Nanobody changes against plantacyanin

Target, plantacyanin from the grass family (Poaceae): MAGGISRVWPVGDSAGWTFGVFRWPNYKPFEAGDVLLFHYKPGMHNVVQVGLQQYEMCELSGKATVWSSGDDHVILNRGMSYFISCMPGDCQRGMKIAVTAR

Starting nanobody binder, numbered sequentially rather than by an antibody scheme: QVQLVETGGGLVQPGGSLKLSCAASGSISGAINVGWYRQAPGKQRELVATMASNGYTASEDSVKGRFTISRDNAKNTVYLQMNSLKPEDTAVYYCNALILSDSLKSYWGQGTQVTVSS

The predicted pose of the binder on its target:
């Protein structure tokens, strides 16, 4: 972990991991070692870490890391990270985020 | 590649029951999610019920208490038990499986018609 205290970021704030959250990360000072908390009803959505192309195009190709518990804690690495929900229609409805951690 | 085939649809009176089956040509034991969706004429396809790999299930609010998703790993089959059917449940029902193997892929069946006549 980087120096200092790691933060926990509830994705989507009180709304949680839901449609249209793609702007939620804007202007937030994420740091490596911080935790993203994805809260949603288990079975309705998932959290899939993807690459830039999968994120932009909402494409299901290539390897991916998947969380599906409904209360997922994801530790940020330095640099860009991309997360989508791969349930049918979710990504296209803005259930995706791009995060830059310093 | 996995093929999904739905069966069990048909015409049923309000209050009746149907059990839909989704037979997979390949293993679905490794599926991240399996589920049932439906599409009524002129409407968007909507989630009905899903099951995650850890056994957690979720359902659309209008079907809670009436519809139950289940699976039989030995038969490589997913089921939807539909009870207390209403005319508004009339739709084409589709099976879906989200499978991670070498790559992450979503597979759909061709659909089965369910008609609940008043």
């Amino acid at each position: 972990m980087a120096g200092g205290i790691s933060r926990v970021w509830p994705v989507g704030d009180s709304a949680g991991w839901t449609f249209g959250v793609f702007r939620w990360p804007n202007y937030k000072p994420f740091e490596a070692g911080d935790v993203l908390l994805f809260h949603y009803k288990p079975g309705m959505h998932n959290v899939v870490q993807v690459g830039l192309q999968q994120y932009e195009m909402c494409e299901l190709s290539g390897k991916a890391t998947v969380w599906s518990s409904g209360d997922d804690h994801v530790i940020l690495n330095r640099g860009m990270s991309y997360f989508i929900s791969c349930m049918p229609g979710d990504c296209q409805r803005g259930m995706k985020i791009a995060v830059t951690a310093r | 590649q996995v093929q999904l085939v739905e069966t069990g649809g048909g015409l049923v009176q309000p209050g009746g029951s149907l059990k839909l089956s989704c037979a997979a040509s390949g293993s679905i034991s490794g599926a991240i999610n399996v589920g049932w969706y439906r599409q009524a004429p002129g409407k968007q396809r909507e989630l009905v019920a899903t099951m995650a790999s850890n056994g957690y299930t979720a359902s659309e609010d209008s079907v809670k208490g009436r519809f139950t998703i289940s699976r039989d790993n030995a038969k490589n089959t997913v089921y939807l038990q539909m009870n207390s059917l209403k005319p508004e449940d009339t739709a084409v029902y589709y099976c879906n499986a989200l499978i991670l193997s070498d790559s992450l892929k979503s597979y759909w069946g061709q659909g089965t018609q369910v008609t609940v006549s008043s």

Every structure and binding effect here is a computer prediction, not a measurement.

1. Q: Is I32V+L98I+S106T likely to make the starting binder stickier toward the target? A: Yes, likely stickier. In CDR1, V32 keeps the contact with target V66. In CDR3, I98 adds target M87 to the C86 contact that leucine makes, while T106 only grazes target L60. The extra nonpolar contact may help, but the three changes share the credit. This mutant becomes the template, the best design so far, on which further changes are made.

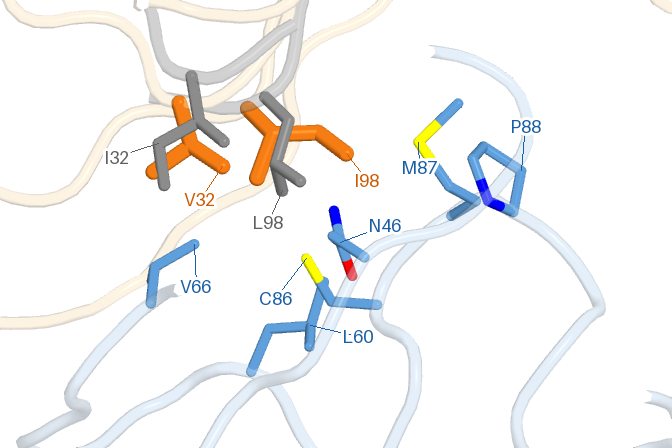
L98I and I32V near target V66, C86 and M87, with old side chains gray, new ones orange and target residues blue. Each close-up shows one of several predicted models, with close polar atoms joined by dashes; the text goes by what most predictions agree on, which may be fewer bonds.

2. Q: Does N33Y+I98L+S101L impair binding? A: Yes, predicted binding is impaired. Y33 in CDR1 still meets target M87, but L98 loses M87 and only brushes C86, and position 101 has no stable partner either way. Binder L104 trades target C86 for V66, and binder S53 gains a hydrogen bond to target S68. Looser packing around C86 and M87 may outweigh these gains.

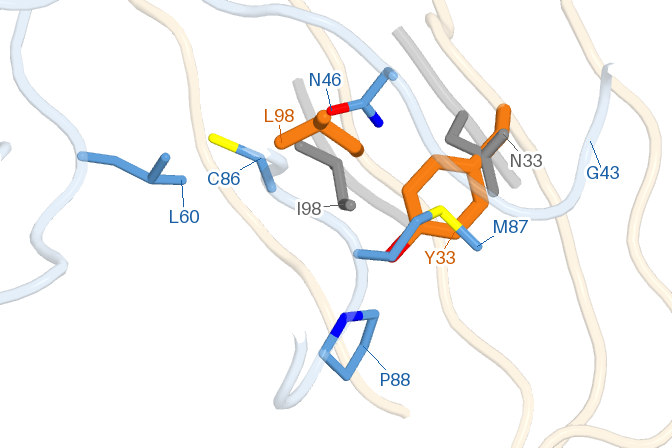
I98L and N33Y beside target C86, M87 and P88.

3. Q: Which binds more strongly, T50D+A52L+L100R or the template? A: The template, by a wide predicted margin. The mutant cannot be placed reliably on the target. In the template, T50 in CDR2 hydrogen-bonds to the backbone of target G43 and lies against M87, while A52 and L100 make only glancing contact. A charge beside methionine could be costly, but no single change can be blamed.

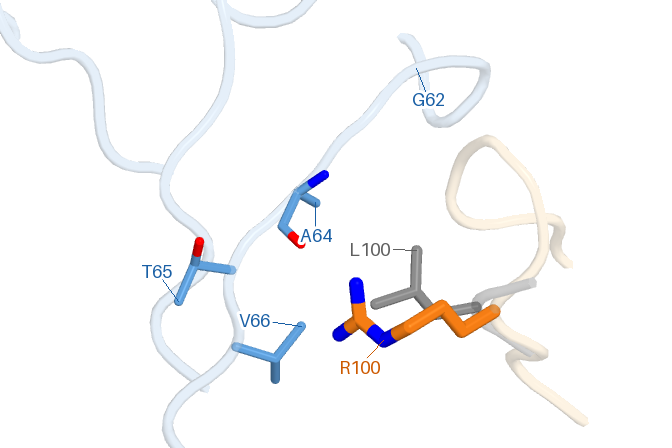
L100R, laid onto the template's pose, near target G62, A64 and V66.

4. Q: What does N33Y alone do to the interaction? A: It loosens it greatly in the prediction. Tyrosine touches target M87 as asparagine does, but binder I98 loses its hold on that methionine, suggesting that the ring crowds the site. The contacts do not explain why this fares worse than mutant 2, which also carries it.

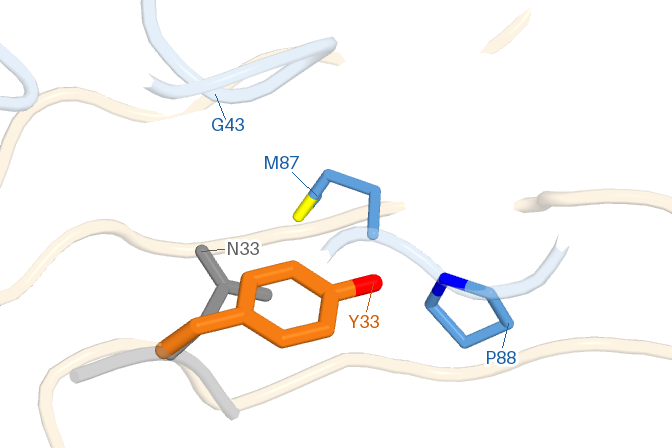
N33Y beside target G43, M87 and P88.

5. Q: Is binding stronger or weaker with N33W? A: Much weaker, as modelled. No dependable bound structure emerges. Although an aromatic ring often pairs well with methionine, the space that asparagine occupies beside target M87 seems too tight for one.

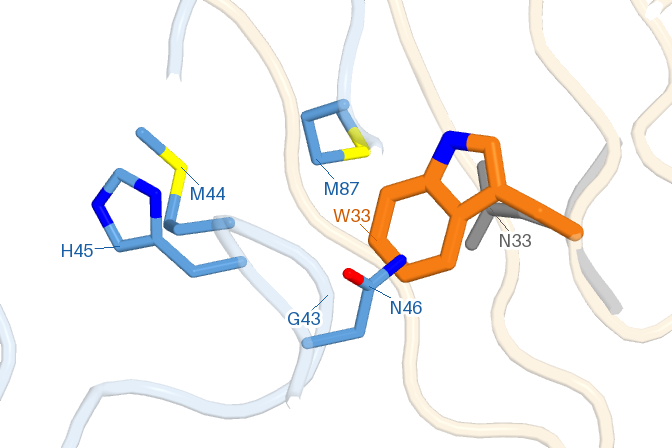
N33W near target G43, N46 and M87.

6. Q: What is the expected binding outcome of L104F? A: Probably diminished binding. L104 in CDR3 rests against target L60 and C86 and forms a backbone hydrogen bond with G62. Phenylalanine keeps both nonpolar contacts and adds target V48, but the bond disappears, as does binder S103's contact with G62. The larger ring may push the loop out of place.

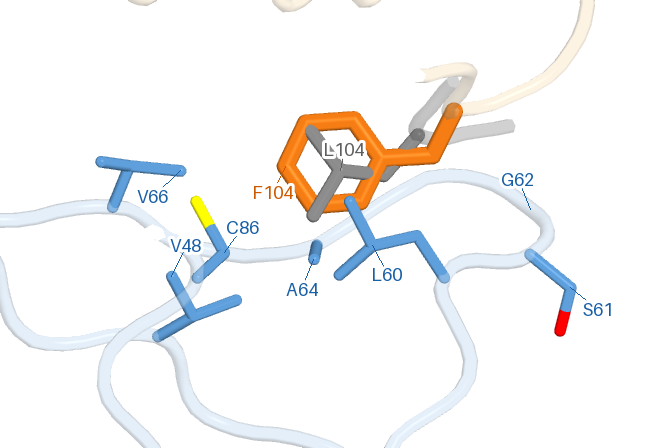
L104F among target V48, L60, G62 and C86.

7. Q: Is N54L+N96I+L104F likely to make the binder stickier? A: No, likely far less sticky. F104 now has no lasting target contact, and binder S103 again leaves target G62. L54 in CDR2 stays marginal. I96 settles against target P88, binder L100 reaches L60 and binder N33 hydrogen-bonds to N46, yet these gains apparently cannot replace the anchor at 104.

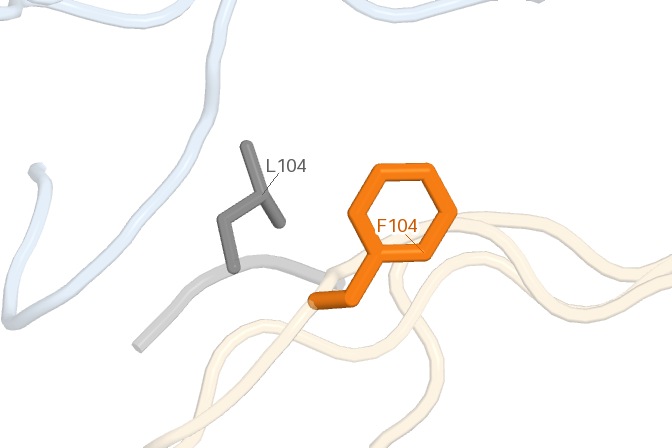
L104F, with the template laid onto the new pose and no target residue near enough to draw.

8. Q: Does T50L impair binding? A: Yes, predicted binding is severely impaired, and no credible pose is found. Threonine offers both a hydroxyl for the backbone of target G43 and a methyl group for M87. Leucine is bulkier and has no hydroxyl. Together with mutant 3, this suggests that the site needs threonine's compact, partly polar character.

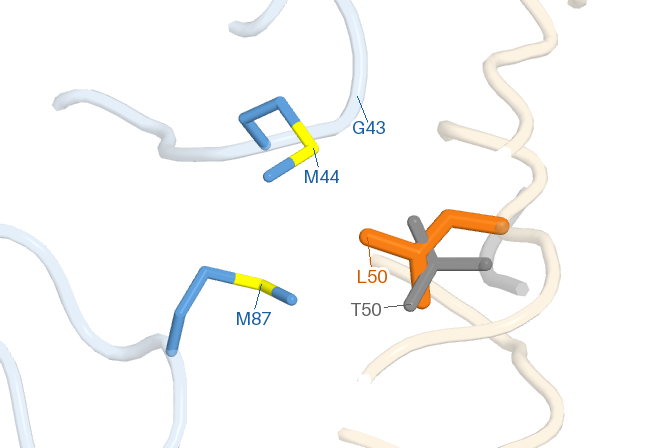
T50L beside target G43, M44 and M87.

9. Q: Which binds more strongly, K105Y or the template? A: Neither; they look equivalent in the prediction. K105 in CDR3 only skims target L60, and tyrosine finds no consistent partner. Binder S103 gains a hydrogen bond to the backbone of target G62 without evident benefit. The template keeps lysine.

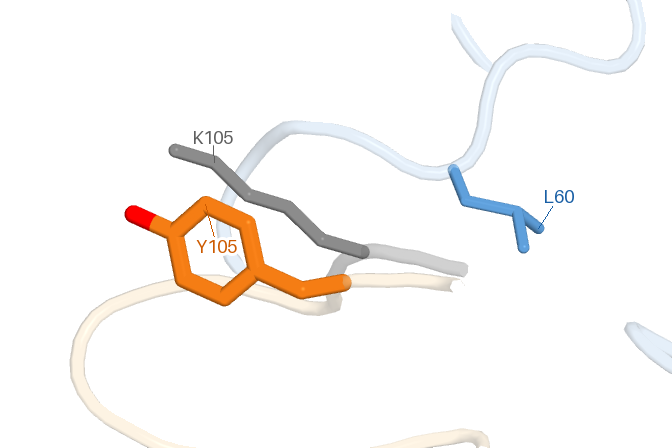
K105Y near target L60.

10. Q: What does N33H+Y56W+T106I do to the interaction? A: It is predicted to loosen it sharply. H33 touches target G43 as well as M87, and I106 sits more firmly against L60. In CDR2, W56 keeps target P42 but loses tyrosine's contact with S69. Another ring at 33 is a plausible cause, although the other changes may contribute.

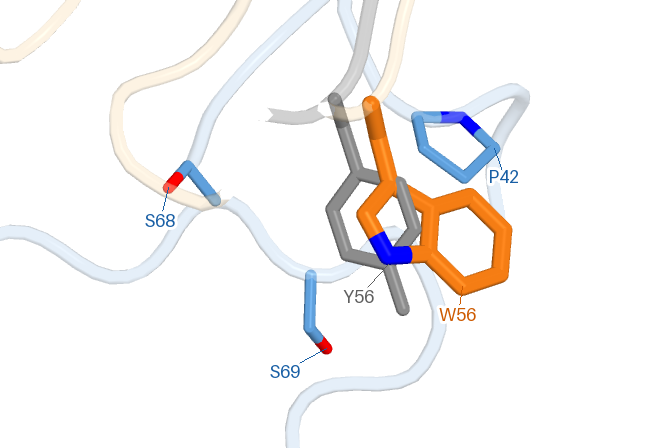
Y56W beside target P42, S68 and S69.

11. Q: Is binding stronger or weaker with T57I+I98N+S101L? A: Weaker, by prediction. N98 stays against target C86 and hydrogen-bonds to its backbone, but gives up M87. Position 57 in CDR2 remains peripheral, and 101 still has no regular partner. The new polar bond may be a poor trade for isoleucine's nonpolar contact, though I98N is not tested alone.

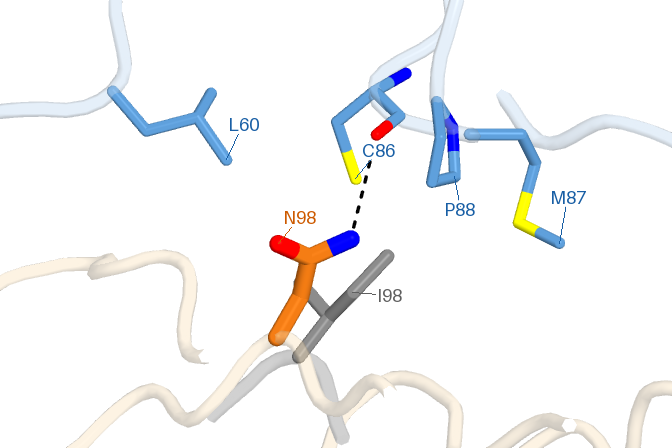
I98N near target L60, C86 and M87.

12. Q: What is the expected binding outcome of L104I? A: Probably unchanged binding. Isoleucine preserves the contact with target L60 and the backbone bond with G62, while exchanging C86 for A64. Unlike phenylalanine, an aliphatic side chain of leucine's size seems to leave the loop seated. The template keeps leucine.

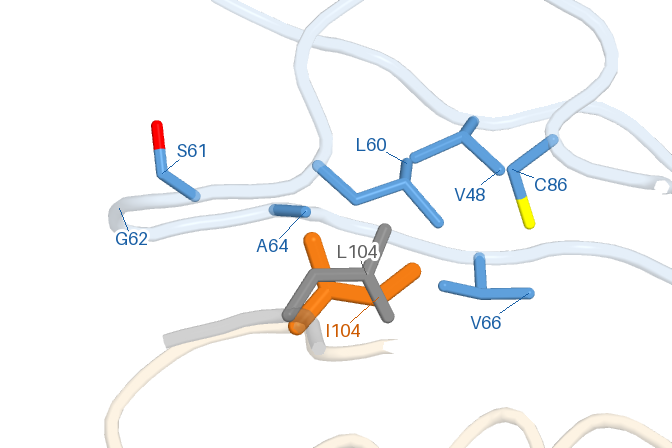
L104I among target L60, G62, A64 and C86.

13. Q: Is N33S likely to make the binder stickier? A: Yes, likely stickier. Serine keeps the contact with target M87, and binder N54 gains a hydrogen bond to the backbone of target S68. A smaller side chain may let the binder settle closer, which fits the poor showing of rings here. This mutant becomes the template.

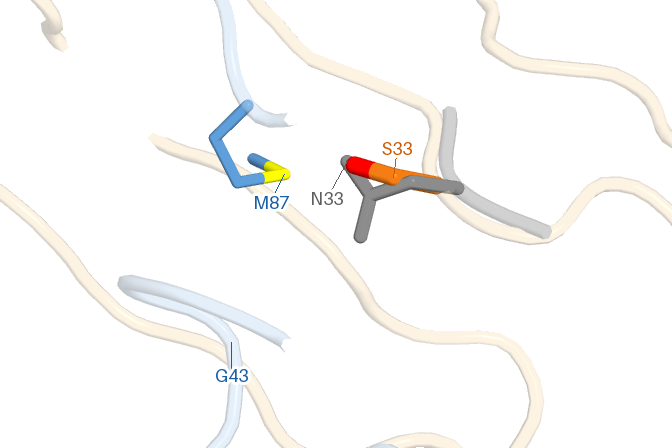
N33S beside target G43 and M87.

14. Q: Does I98L impair binding? A: Yes, modelled binding is impaired. Leucine retains target C86 but loses M87, and binder N54's bond to target S68 goes too. The two side chains are isomers, so shape is the likely reason: isoleucine branches nearer the backbone. This isolated reversal supports a role for L98I in mutant 1.

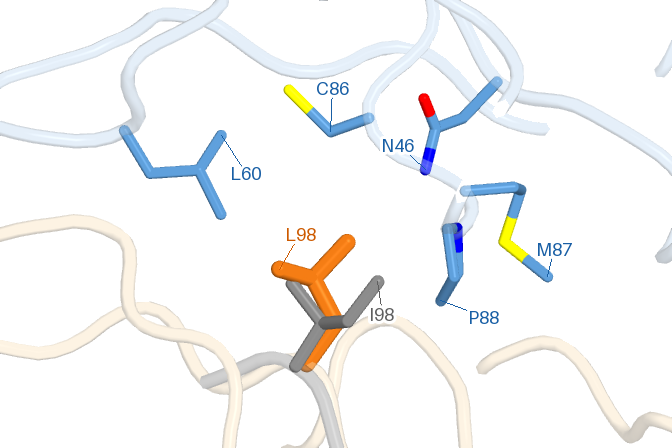
I98L beside target L60, C86 and M87.

15. Q: Which binds more strongly, S33D or the template? A: The template is predicted to bind far more strongly. The mutant has no trustworthy pose. Aspartate is about the size of the tolerated asparagine, so bulk is an unlikely explanation. Burying a negative charge against target M87 is the more probable problem.

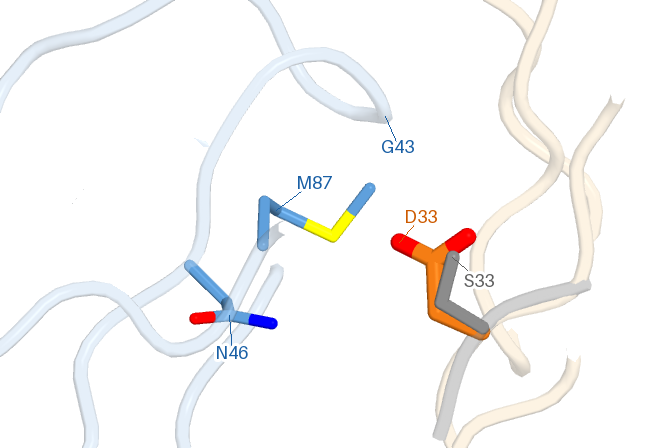
S33D, laid onto the template's pose, near target G43, N46 and M87.

16. Q: What does T106R do to the interaction? A: It loosens it, as computed. Where threonine just grazes target L60, arginine lies against L60 and P88 and hydrogen-bonds to the backbone of C86. However, binder N54 loses its bond to target S68. Confining a long, charged side chain on this nonpolar patch may cost more than the added contacts return.

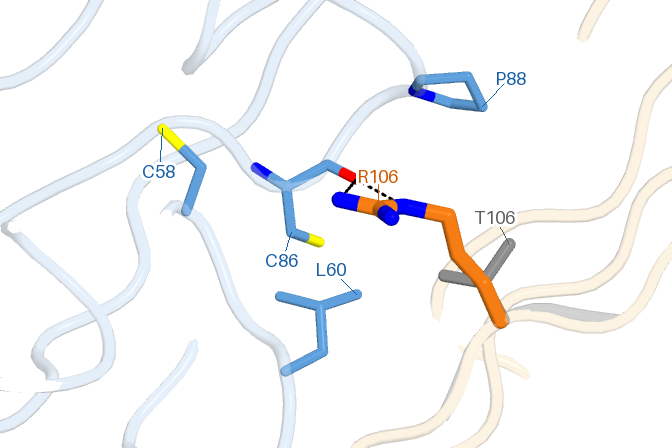
T106R near target L60, C86 and P88.

17. Q: Is binding stronger or weaker with K105Y, now that the template carries S33? A: Weaker, in the model. Neither lysine nor tyrosine holds a target contact, and binder S103 again gains a bond to the backbone of target G62. The contacts do not explain the decline, but a change that is neutral on one template need not be on another.

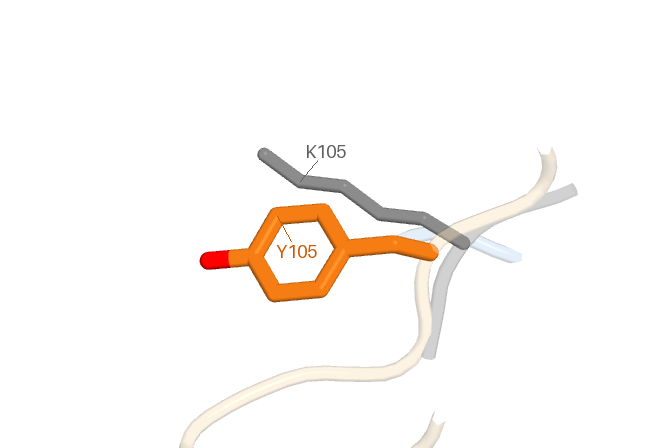
K105Y, with no target residue close enough to draw.

18. Q: What is the expected binding outcome of S33Y+S103E+T106R? A: Probably diminished binding. The binder shifts on the target. Y33 adds target P88 to M87, E103 adds K63 to G62, and R106 only brushes L60. Other new contacts form, but binder T50 loses both target G43 and M87, and binder N54 loses S68. The ring at 33 may force the shift, although it does not do so alone in mutant 4.

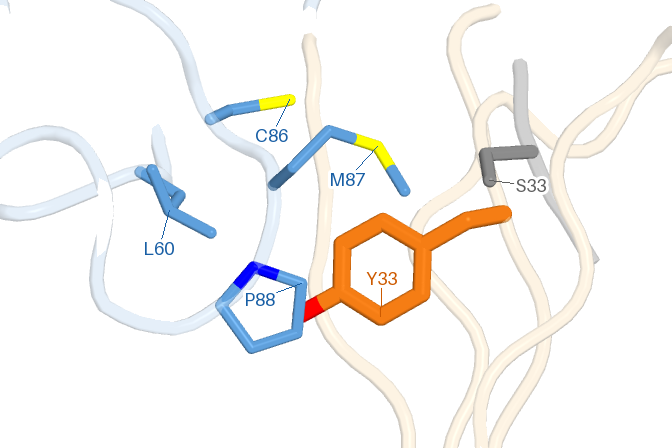
S33Y near target C86, M87 and P88.

19. Q: Is A52V+S59G+L100Y likely to make the binder stickier? A: No, likely much less sticky. In CDR2, V52 presses against target G43, which alanine only skims, and G59 loses a faint contact with K41. Y100 in CDR3 remains marginal, and binder N54's bond to target S68 is lost. Crowding at 52 or a more flexible backbone at 59 could be responsible, but neither is isolated.

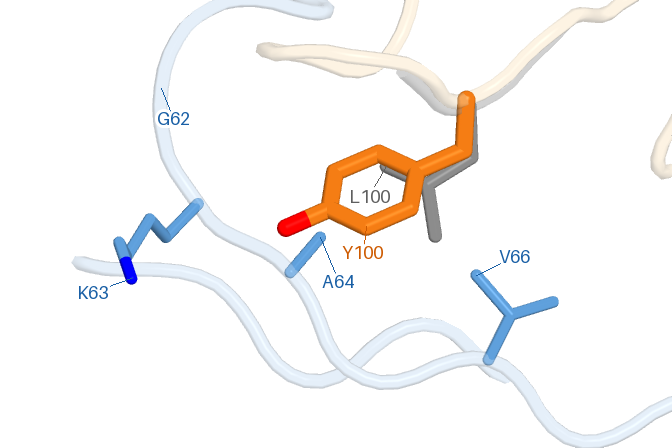
L100Y near target G62, K63, A64 and V66.

The best design overall is mutant 13, which carries I32V+N33S+L98I+S106T and is predicted to bind better than the start, with moderate confidence in its interface: QVQLVETGGGLVQPGGSLKLSCAASGSISGAVSVGWYRQAPGKQRELVATMASNGYTASEDSVKGRFTISRDNAKNTVYLQMNSLKPEDTAVYYCNAIILSDSLKTYWGQGTQVTVSS

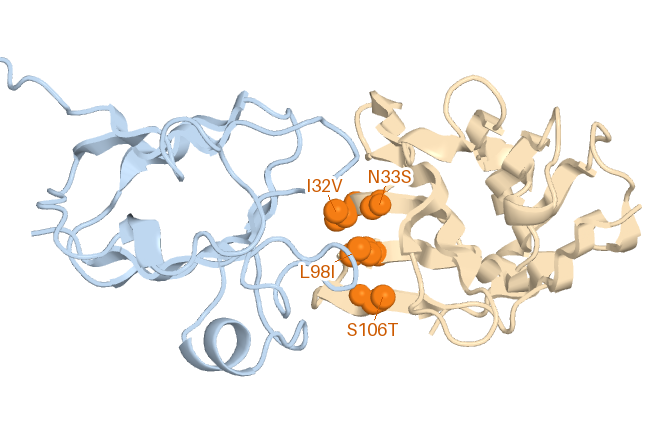
The final complex, with the target pale blue, the binder pale orange and side chains that differ from the start as orange spheres.

The predictions favor compact, uncharged side chains around target C86 and M87: a small serine at binder position 33, isoleucine at 98 to reach both residues, and threonine at 50, which also bonds to the backbone of target G43. Binder position 104 suits leucine or isoleucine against target L60. Supporting contacts, less directly tested, pair binder V32 with target V66, N54 with S68, Y56 with P42, A58 with K41, G43 and M44, S103 with G62, and framework Y37 and W108 with P88. Binder K64 lies near target K41, a possible repulsion left untested.

The predictions disfavor rings or a negative charge at binder position 33, leucine at 50 or 98, phenylalanine at 104 and arginine at 106, and show no gain from tyrosine at 105. On this target, added contacts seem to count for less than preserving the close fit around M87.